Researcher: The binder covers a surface of strands and loops on Vibrio DOPA 4,5-dioxygenase, where hydrophobic side chains lie among histidines and charged residues.

The target is MTLPSKGFEHYHAHVYFDQSTLEKATQLRQRIADKFDLVLGRVHNKPVGPHPCWSYQVLFTQEVFEELIAWLDSHRDGLTVLLHPEAGEFLIDHTQRAGWLGEPVALNLGTKD

The starting design, a 93-residue minibinder, is SRERIVELLEKALEIAEIGSEEAFMRAFKILARIYLDIKRDPSLKRLVKELIKFIQFLRDTGEDKAEKGGRLSEYDVERLERFRRKVRRARNQ

Here is the predicted structure of the unmutated complex.
Amino acid sequence: MTLPSKGFEHYHAHVYFDQSTLEKATQLRQRIADKFDLVLGRVHNKPVGPHPCWSYQVLFTQEVFEELIAWLDSHRDGLTVLLHPEAGEFLIDHTQRAGWLGEPVALNLGTKD
Amino acid sequence: SRERIVELLEKALEIAEIGSEEAFMRAFKILARIYLDIKRDPSLKRLVKELIKFIQFLRDTGEDKAEKGGRLSEYDVERLERFRRKVRRARNQ
Repeated sequence: MTLPSKGFEHYHAHVYFDQSTLEKATQLRQRIADKFDLVLGRVHNKPVGPHPCWSYQVLFTQEVFEELIAWLDSHRDGLTVLLHPEAGEFLIDHTQRAGWLGEPVALNLGTKD
Repeated sequence: SRERIVELLEKALEIAEIGSEEAFMRAFKILARIYLDIKRDPSLKRLVKELIKFIQFLRDTGEDKAEKGGRLSEYDVERLERFRRKVRRARNQ
């Protein structure tokens, strides 16, 4: 586990999966929705943006930072989760400020900054 | 403030009326930020949640509509108008 940089107001979690783990990932998505009063993005059955595989996002704030991250780590059931602040610095937010639950994956951030 | 939030909700609805995936994504981002930032107004927070659900529905069905040459159905437009009226009324609550 690597935590994202603390001290920001808004964060994203991206739950990564593929076709073989789709059912597990969508069950987890429902559990997140049931336990936390947060905003969840669409389930993407294709890579989008910097994400190299299938994913959905969970939008949260610093108020639930510790509780959500601990709960996700306990319930992700082997799925990889990217954590980052939404602080307006795309590259820095997804590199130096990012954290990981499970095995990190290479992000598609382009070739230049 | 409630007045500034209502202004942002009206803007999100204007953007959604464009009817493209990019417009729905922009509207979603506005609404999500508002939802997470509301601390002490449960009726307004519920309204924003309804708007988010509606935008997600438009995004889920929008790819199929775009492939068939459509943008917003007549039903979608009617729902947008109903939401616009709800948001306008929320200004005075």

How do they meet?

Modeller: The binder's helix 2 lies against target His10, Leu38, Val39, Leu59 and Thr61, while helix 3 reaches target Arg42 and the nearby loop backbone. All structures and outcomes here are computed predictions, with no experiment behind them. Each variant is compared with the reference, the best design so far.

Researcher: What does Phe28Ile/Arg33Leu do in helix 2?

Modeller: The predicted effect is strongly negative. In the reference, binder Phe28 rests on target Val39 and binder Arg33 on target His10, but the variant cannot be placed reliably. Shorter side chains may fail to reach these partners, though neither substitution is isolated.

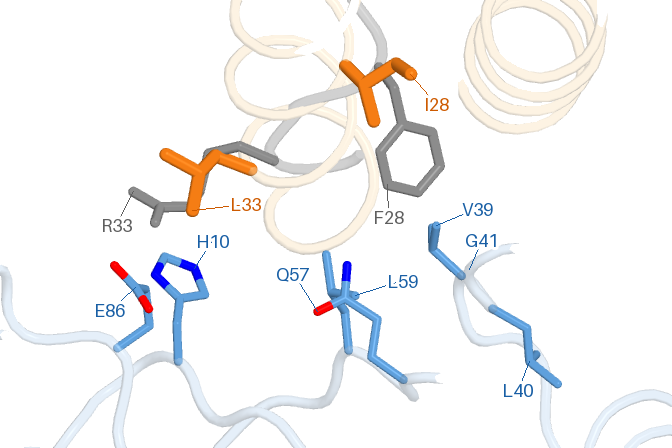
Phe28Ile/Arg33Leu near target His10 and Val39, with old side chains gray, new ones orange and target residues blue. Here and below, any dashes link polar atoms that lie close in one sampled model; the text counts only contacts that most of the models share.

Researcher: And Lys49Glu/Ile52Met, in helix 3?

Modeller: It is expected to hurt badly. Binder Lys49 donates a hydrogen bond to the backbone of target Leu38, which glutamate cannot do, and binder Ile52 grazes target Val39. No dependable arrangement emerges, so the cause stays uncertain.

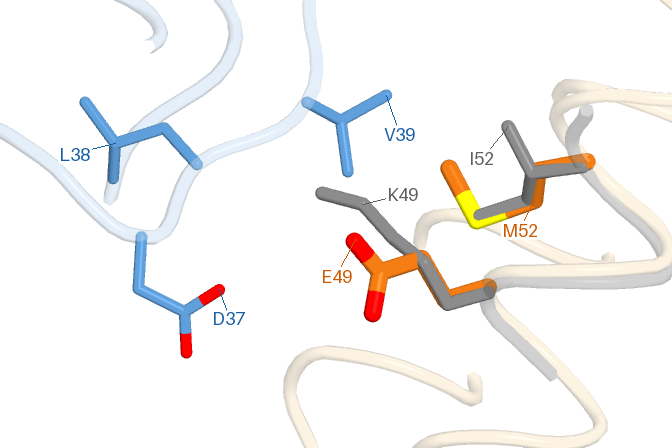
Lys49Glu/Ile52Met laid onto the reference pose, beside target Asp37, Leu38 and Val39.

Researcher: What about Arg33Ile/Lys49Glu?

Modeller: This pair is predicted to impair binding severely. It replaces the side chains that meet target His10 and Leu38, and the binder's position becomes uncertain. Losing either contact could be responsible.

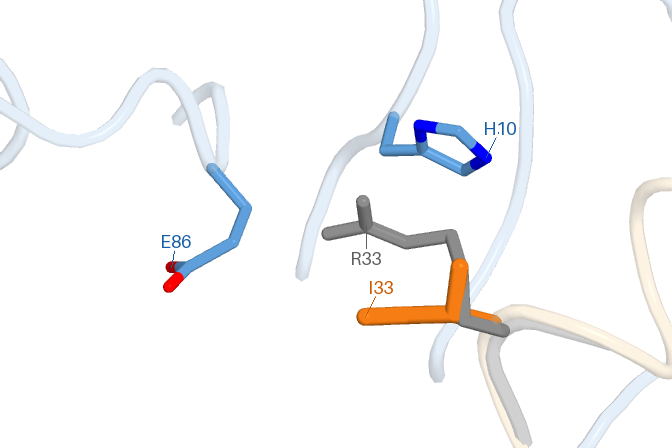
Arg33Ile laid onto the reference pose, near target His10 and Glu86.

Researcher: How does Lys29Glu/Asp76Asn fare?

Modeller: It is expected to help, and becomes the reference. Neither position, in helices 2 and 4 respectively, touches the target steadily before or after. However, binder Arg33 gains a hydrogen bond to the backbone of target Glu86, so the benefit may be indirect.

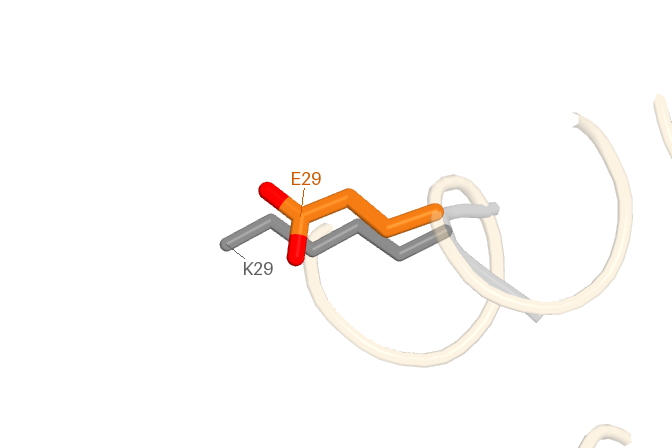
Lys29Glu, with no target residue close enough to be drawn.

Researcher: What happens with Asp37Ser/Phe57Arg?

Modeller: Binding is predicted to improve, and both substitutions carry forward. Binder position 37 gives up its hydrogen bond to target His10, while position 57, in helix 3, has no lasting contact either way. Elsewhere, binder Glu29 gains a hydrogen bond to target His12, and binder Lys45 a salt bridge to target Asp37. These may outweigh the losses, which include binder Glu21's salt bridge to target Arg42.

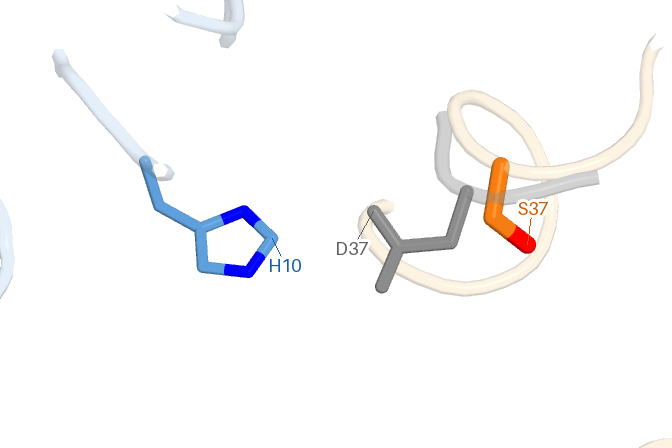
The binder's Asp37Ser beside target His10.

Researcher: And Glu29Asn/Gln56Glu?

Modeller: The predicted effect is negative. Binder Asn29 loses the bond to target His12. Binder Gln56 hydrogen-bonds to the backbone of target Leu40, whereas Glu56, lacking the amide donor, only brushes target Arg42. Either loss could matter.

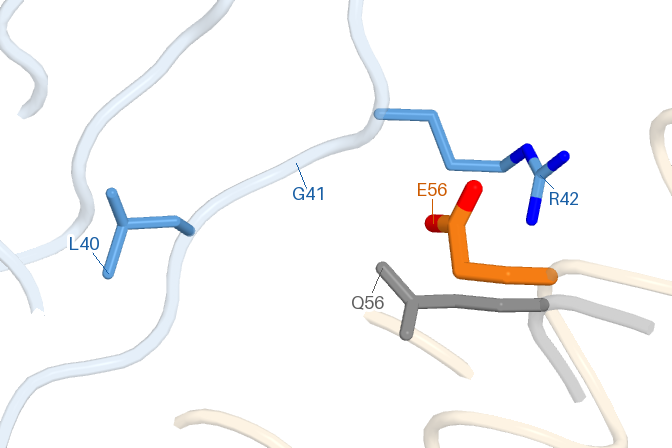
Gln56Glu beside target Leu40, Gly41 and Arg42.

Researcher: What does Glu29Asp do alone?

Modeller: It is expected to reduce affinity. The charge stays, but the hydrogen bond to target His12 disappears. Aspartate is one methylene shorter, which suggests that reach matters here.

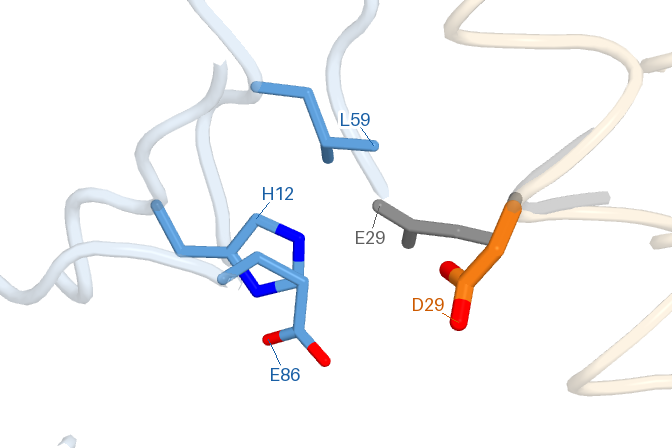
Glu29Asp with target His12, Leu59 and Glu86.

Researcher: And Asp60Glu, in helix 3?

Modeller: The predicted effect is neutral, so the reference stays. Binder Asp60 forms a salt bridge with target Arg42, which the longer Glu60 hardly contacts. The contacts don't explain why that loss is tolerated.

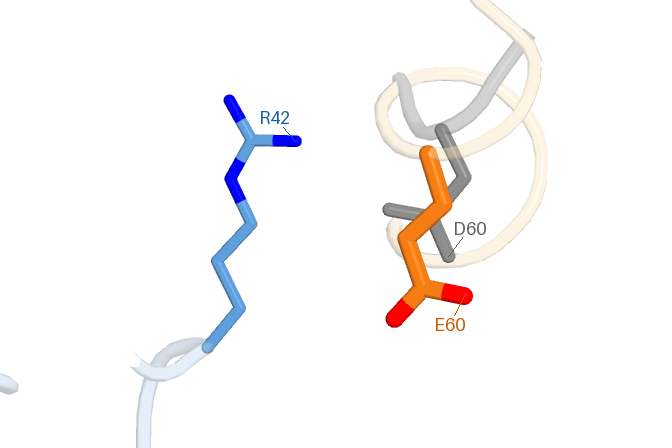
Asp60Glu beside target Arg42.

Researcher: What comes of Glu29Asp/Arg59Met?

Modeller: Predicted binding is about unchanged, and neither substitution is kept. The bond to target His12 is lost again. In helix 3, however, binder Met59 lies against target Arg42, where Arg59 puts two positive charges close together. Since Glu29Asp alone is unfavorable, relieving that repulsion plausibly compensates.

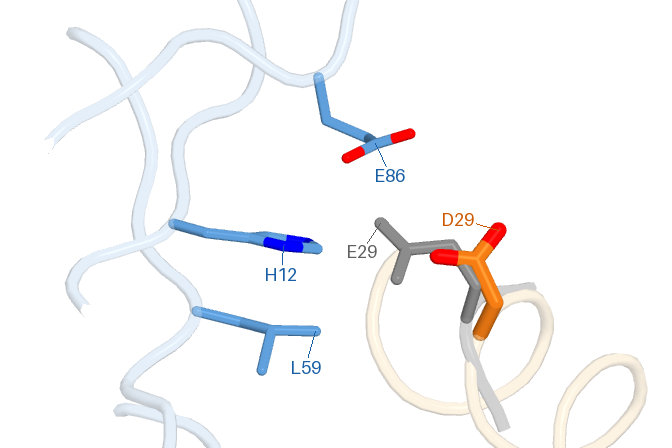
Glu29Asp, from the paired variant, near target His12, Leu59 and Glu86.

Researcher: How about Glu29Gln/Leu36Trp?

Modeller: It is expected to reduce affinity sharply. Binder Leu36, in helix 2, nestles among target Leu38, Val39, Leu59, Phe60 and Thr61, where tryptophan may be too bulky. The variant has no trustworthy placement, however, and it also alters the partner of target His12.

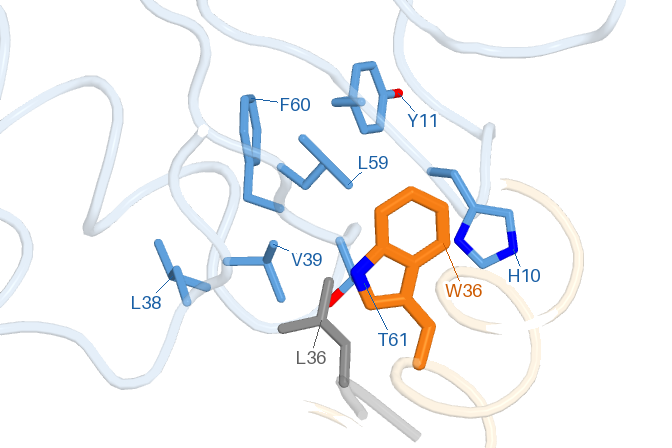
Leu36Trp among target Leu38, Val39, Leu59, Phe60 and Thr61.

Researcher: And Glu29Leu/Leu36Phe?

Modeller: The predicted effect is strongly negative, and the docking is unresolved. Leucine at binder position 29 cannot hydrogen-bond to target His12, and a rigid ring may fit poorly where binder Leu36 sits. Their contributions cannot be separated.

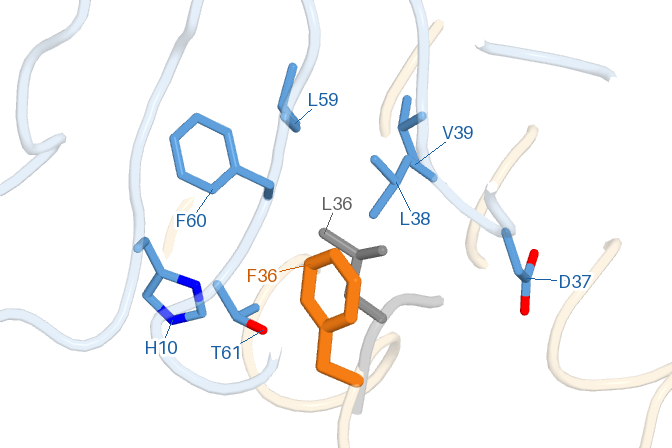
Leu36Phe near target Leu38, Val39, Leu59 and Thr61.

Researcher: What does Leu36Gly/Lys45Arg give?

Modeller: It is predicted to impair binding greatly, leaving no credible pose. Glycine removes binder Leu36's hydrophobic side chain and tends to loosen helices. Arginine keeps the charge that binder Lys45, in helix 3, offers target Asp37, so glycine is the likelier cause, though that is unproven.

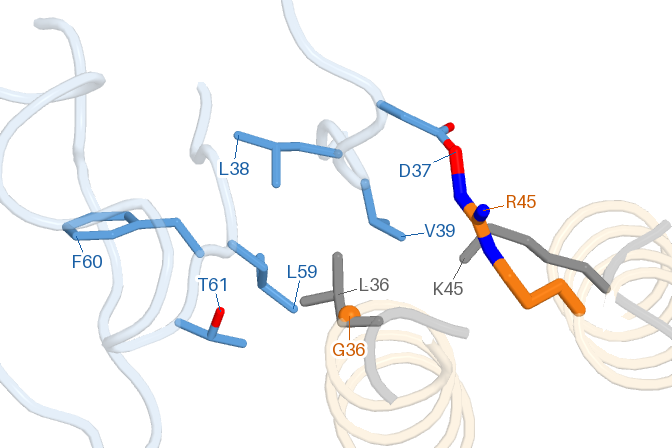
Leu36Gly/Lys45Arg with target Asp37, Leu38, Val39 and Leu59.

Researcher: What about Glu29Asn by itself?

Modeller: It is expected to hurt. Binder Asn29 makes no persistent contact, whereas Glu29 bonds to target His12. Like aspartate, asparagine is polar but probably too short.

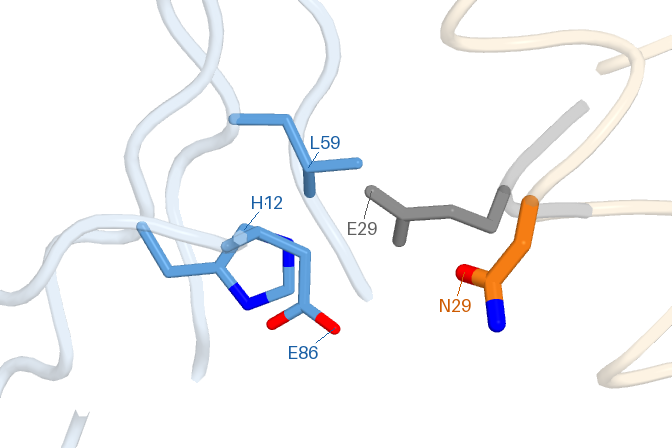
Glu29Asn near target His12, Leu59 and Glu86.

Researcher: And Arg33Tyr?

Modeller: That is predicted to impair binding. Binder Tyr33 still touches target His10, adds target Leu59 and Thr61, and hydrogen-bonds to the backbone of target Tyr11 instead of Glu86. Meanwhile, binder Leu36 loses contact with target Val39 and Leu59, so the ring seems to gain its contacts at its neighbor's expense.

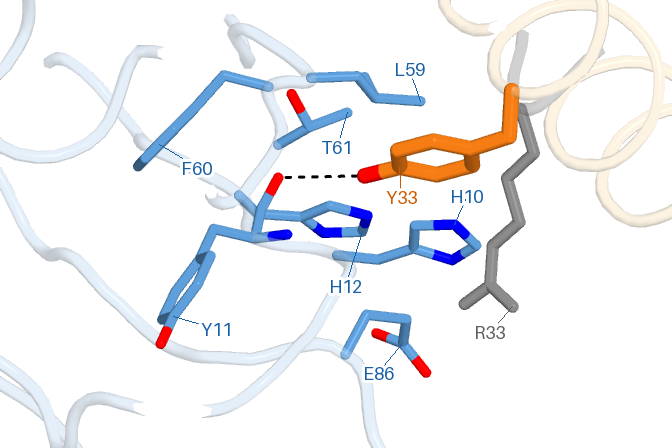
Arg33Tyr among target His10, Tyr11, Leu59, Thr61 and Glu86.

Researcher: How does Tyr35Leu/Lys49Gly turn out?

Modeller: A large negative effect is predicted, with no reliable binding arrangement. Binder Tyr35, in helix 2, leans on target Asp37 and Val39 and hydrogen-bonds to that aspartate, which leucine cannot do. Binder Lys49 has no steady contact in this reference, but glycine could destabilize helix 3, so both may contribute.

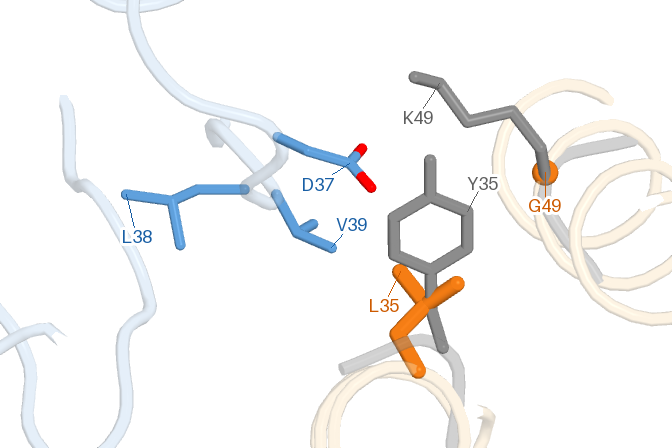
Tyr35Leu/Lys49Gly laid onto the reference pose, beside target Asp37, Leu38 and Val39.

Researcher: What does Arg59Gln do?

Modeller: It is expected to enhance affinity, and becomes the reference. Neutral binder Gln59 settles against target Arg42, and binder Gln56 now rests on that arginine too. Removing the like charge is the probable reason, consistent with methionine's apparent compensation earlier.

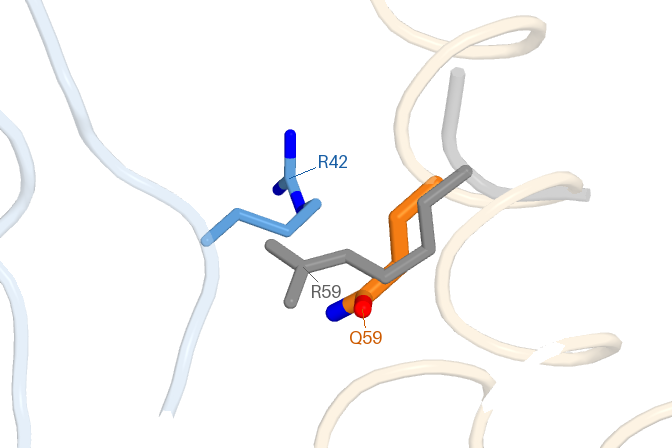
Arg59Gln beside target Arg42.

Researcher: And Leu36Ile/Asp60Asn?

Modeller: It is expected to hurt greatly. Binder Ile36 keeps target Leu59 and Thr61 but loses Leu38, Val39 and Phe60, and uncharged binder Asn60 forfeits the salt bridge to target Arg42. Binder Glu29 also releases target His12, and binder Gln56 comes off target Arg42. Since Asp60Glu loses the same bridge without penalty, isoleucine's different branching may matter more, but no variant isolates it.

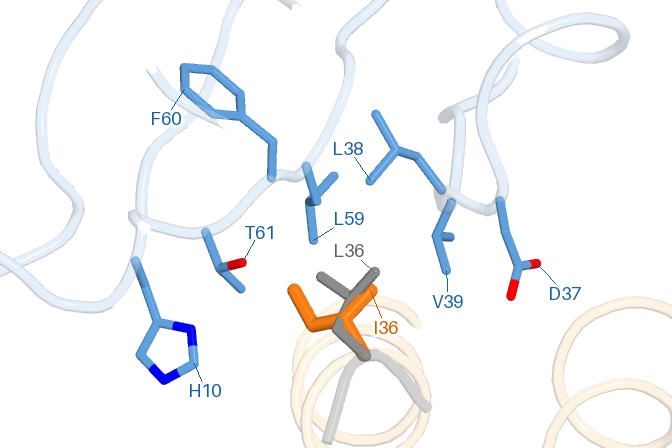
Leu36Ile among target Leu38, Val39, Leu59, Phe60 and Thr61.

Researcher: Which design is best overall?

Modeller: The one carrying Lys29Glu/Asp37Ser/Phe57Arg/Arg59Gln/Asp76Asn. It is predicted to bind far better than the start, with a confidently modelled interface.

Its sequence is SRERIVELLEKALEIAEIGSEEAFMRAFEILARIYLSIKRDPSLKRLVKELIKFIQRLQDTGEDKAEKGGRLSEYNVERLERFRRKVRRARNQ

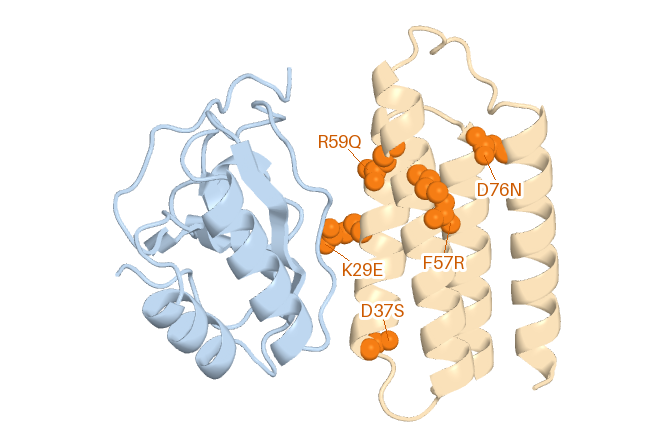
The final complex, with the target pale blue, the binder pale orange and side chains that differ from the start as orange spheres.

Researcher: What does this target want from a binder?

Modeller: The predictions favor leucine at binder position 36, on the hydrophobic patch around target Val39 and Leu59, with binder Phe28, Ala32, Tyr35 and Ile52 also covering Val39. Alongside, they favor binder Glu29, long enough to reach target His12, and binder Arg33, spanning target His10 and Glu86. Near target Arg42, they prefer a neutral residue such as glutamine at binder position 59, accompanied in the model by binder Gln56, Asp60 and Glu63. Binder Lys39 and Lys45 pair with the target's Glu63 and Asp37, respectively.

They argue against shortening binder residue 29, tyrosine at 33 and positive charge at 59. Replacing binder Phe28, Tyr35, Leu36 or Lys49 also looks risky, although that evidence comes entirely from paired substitutions.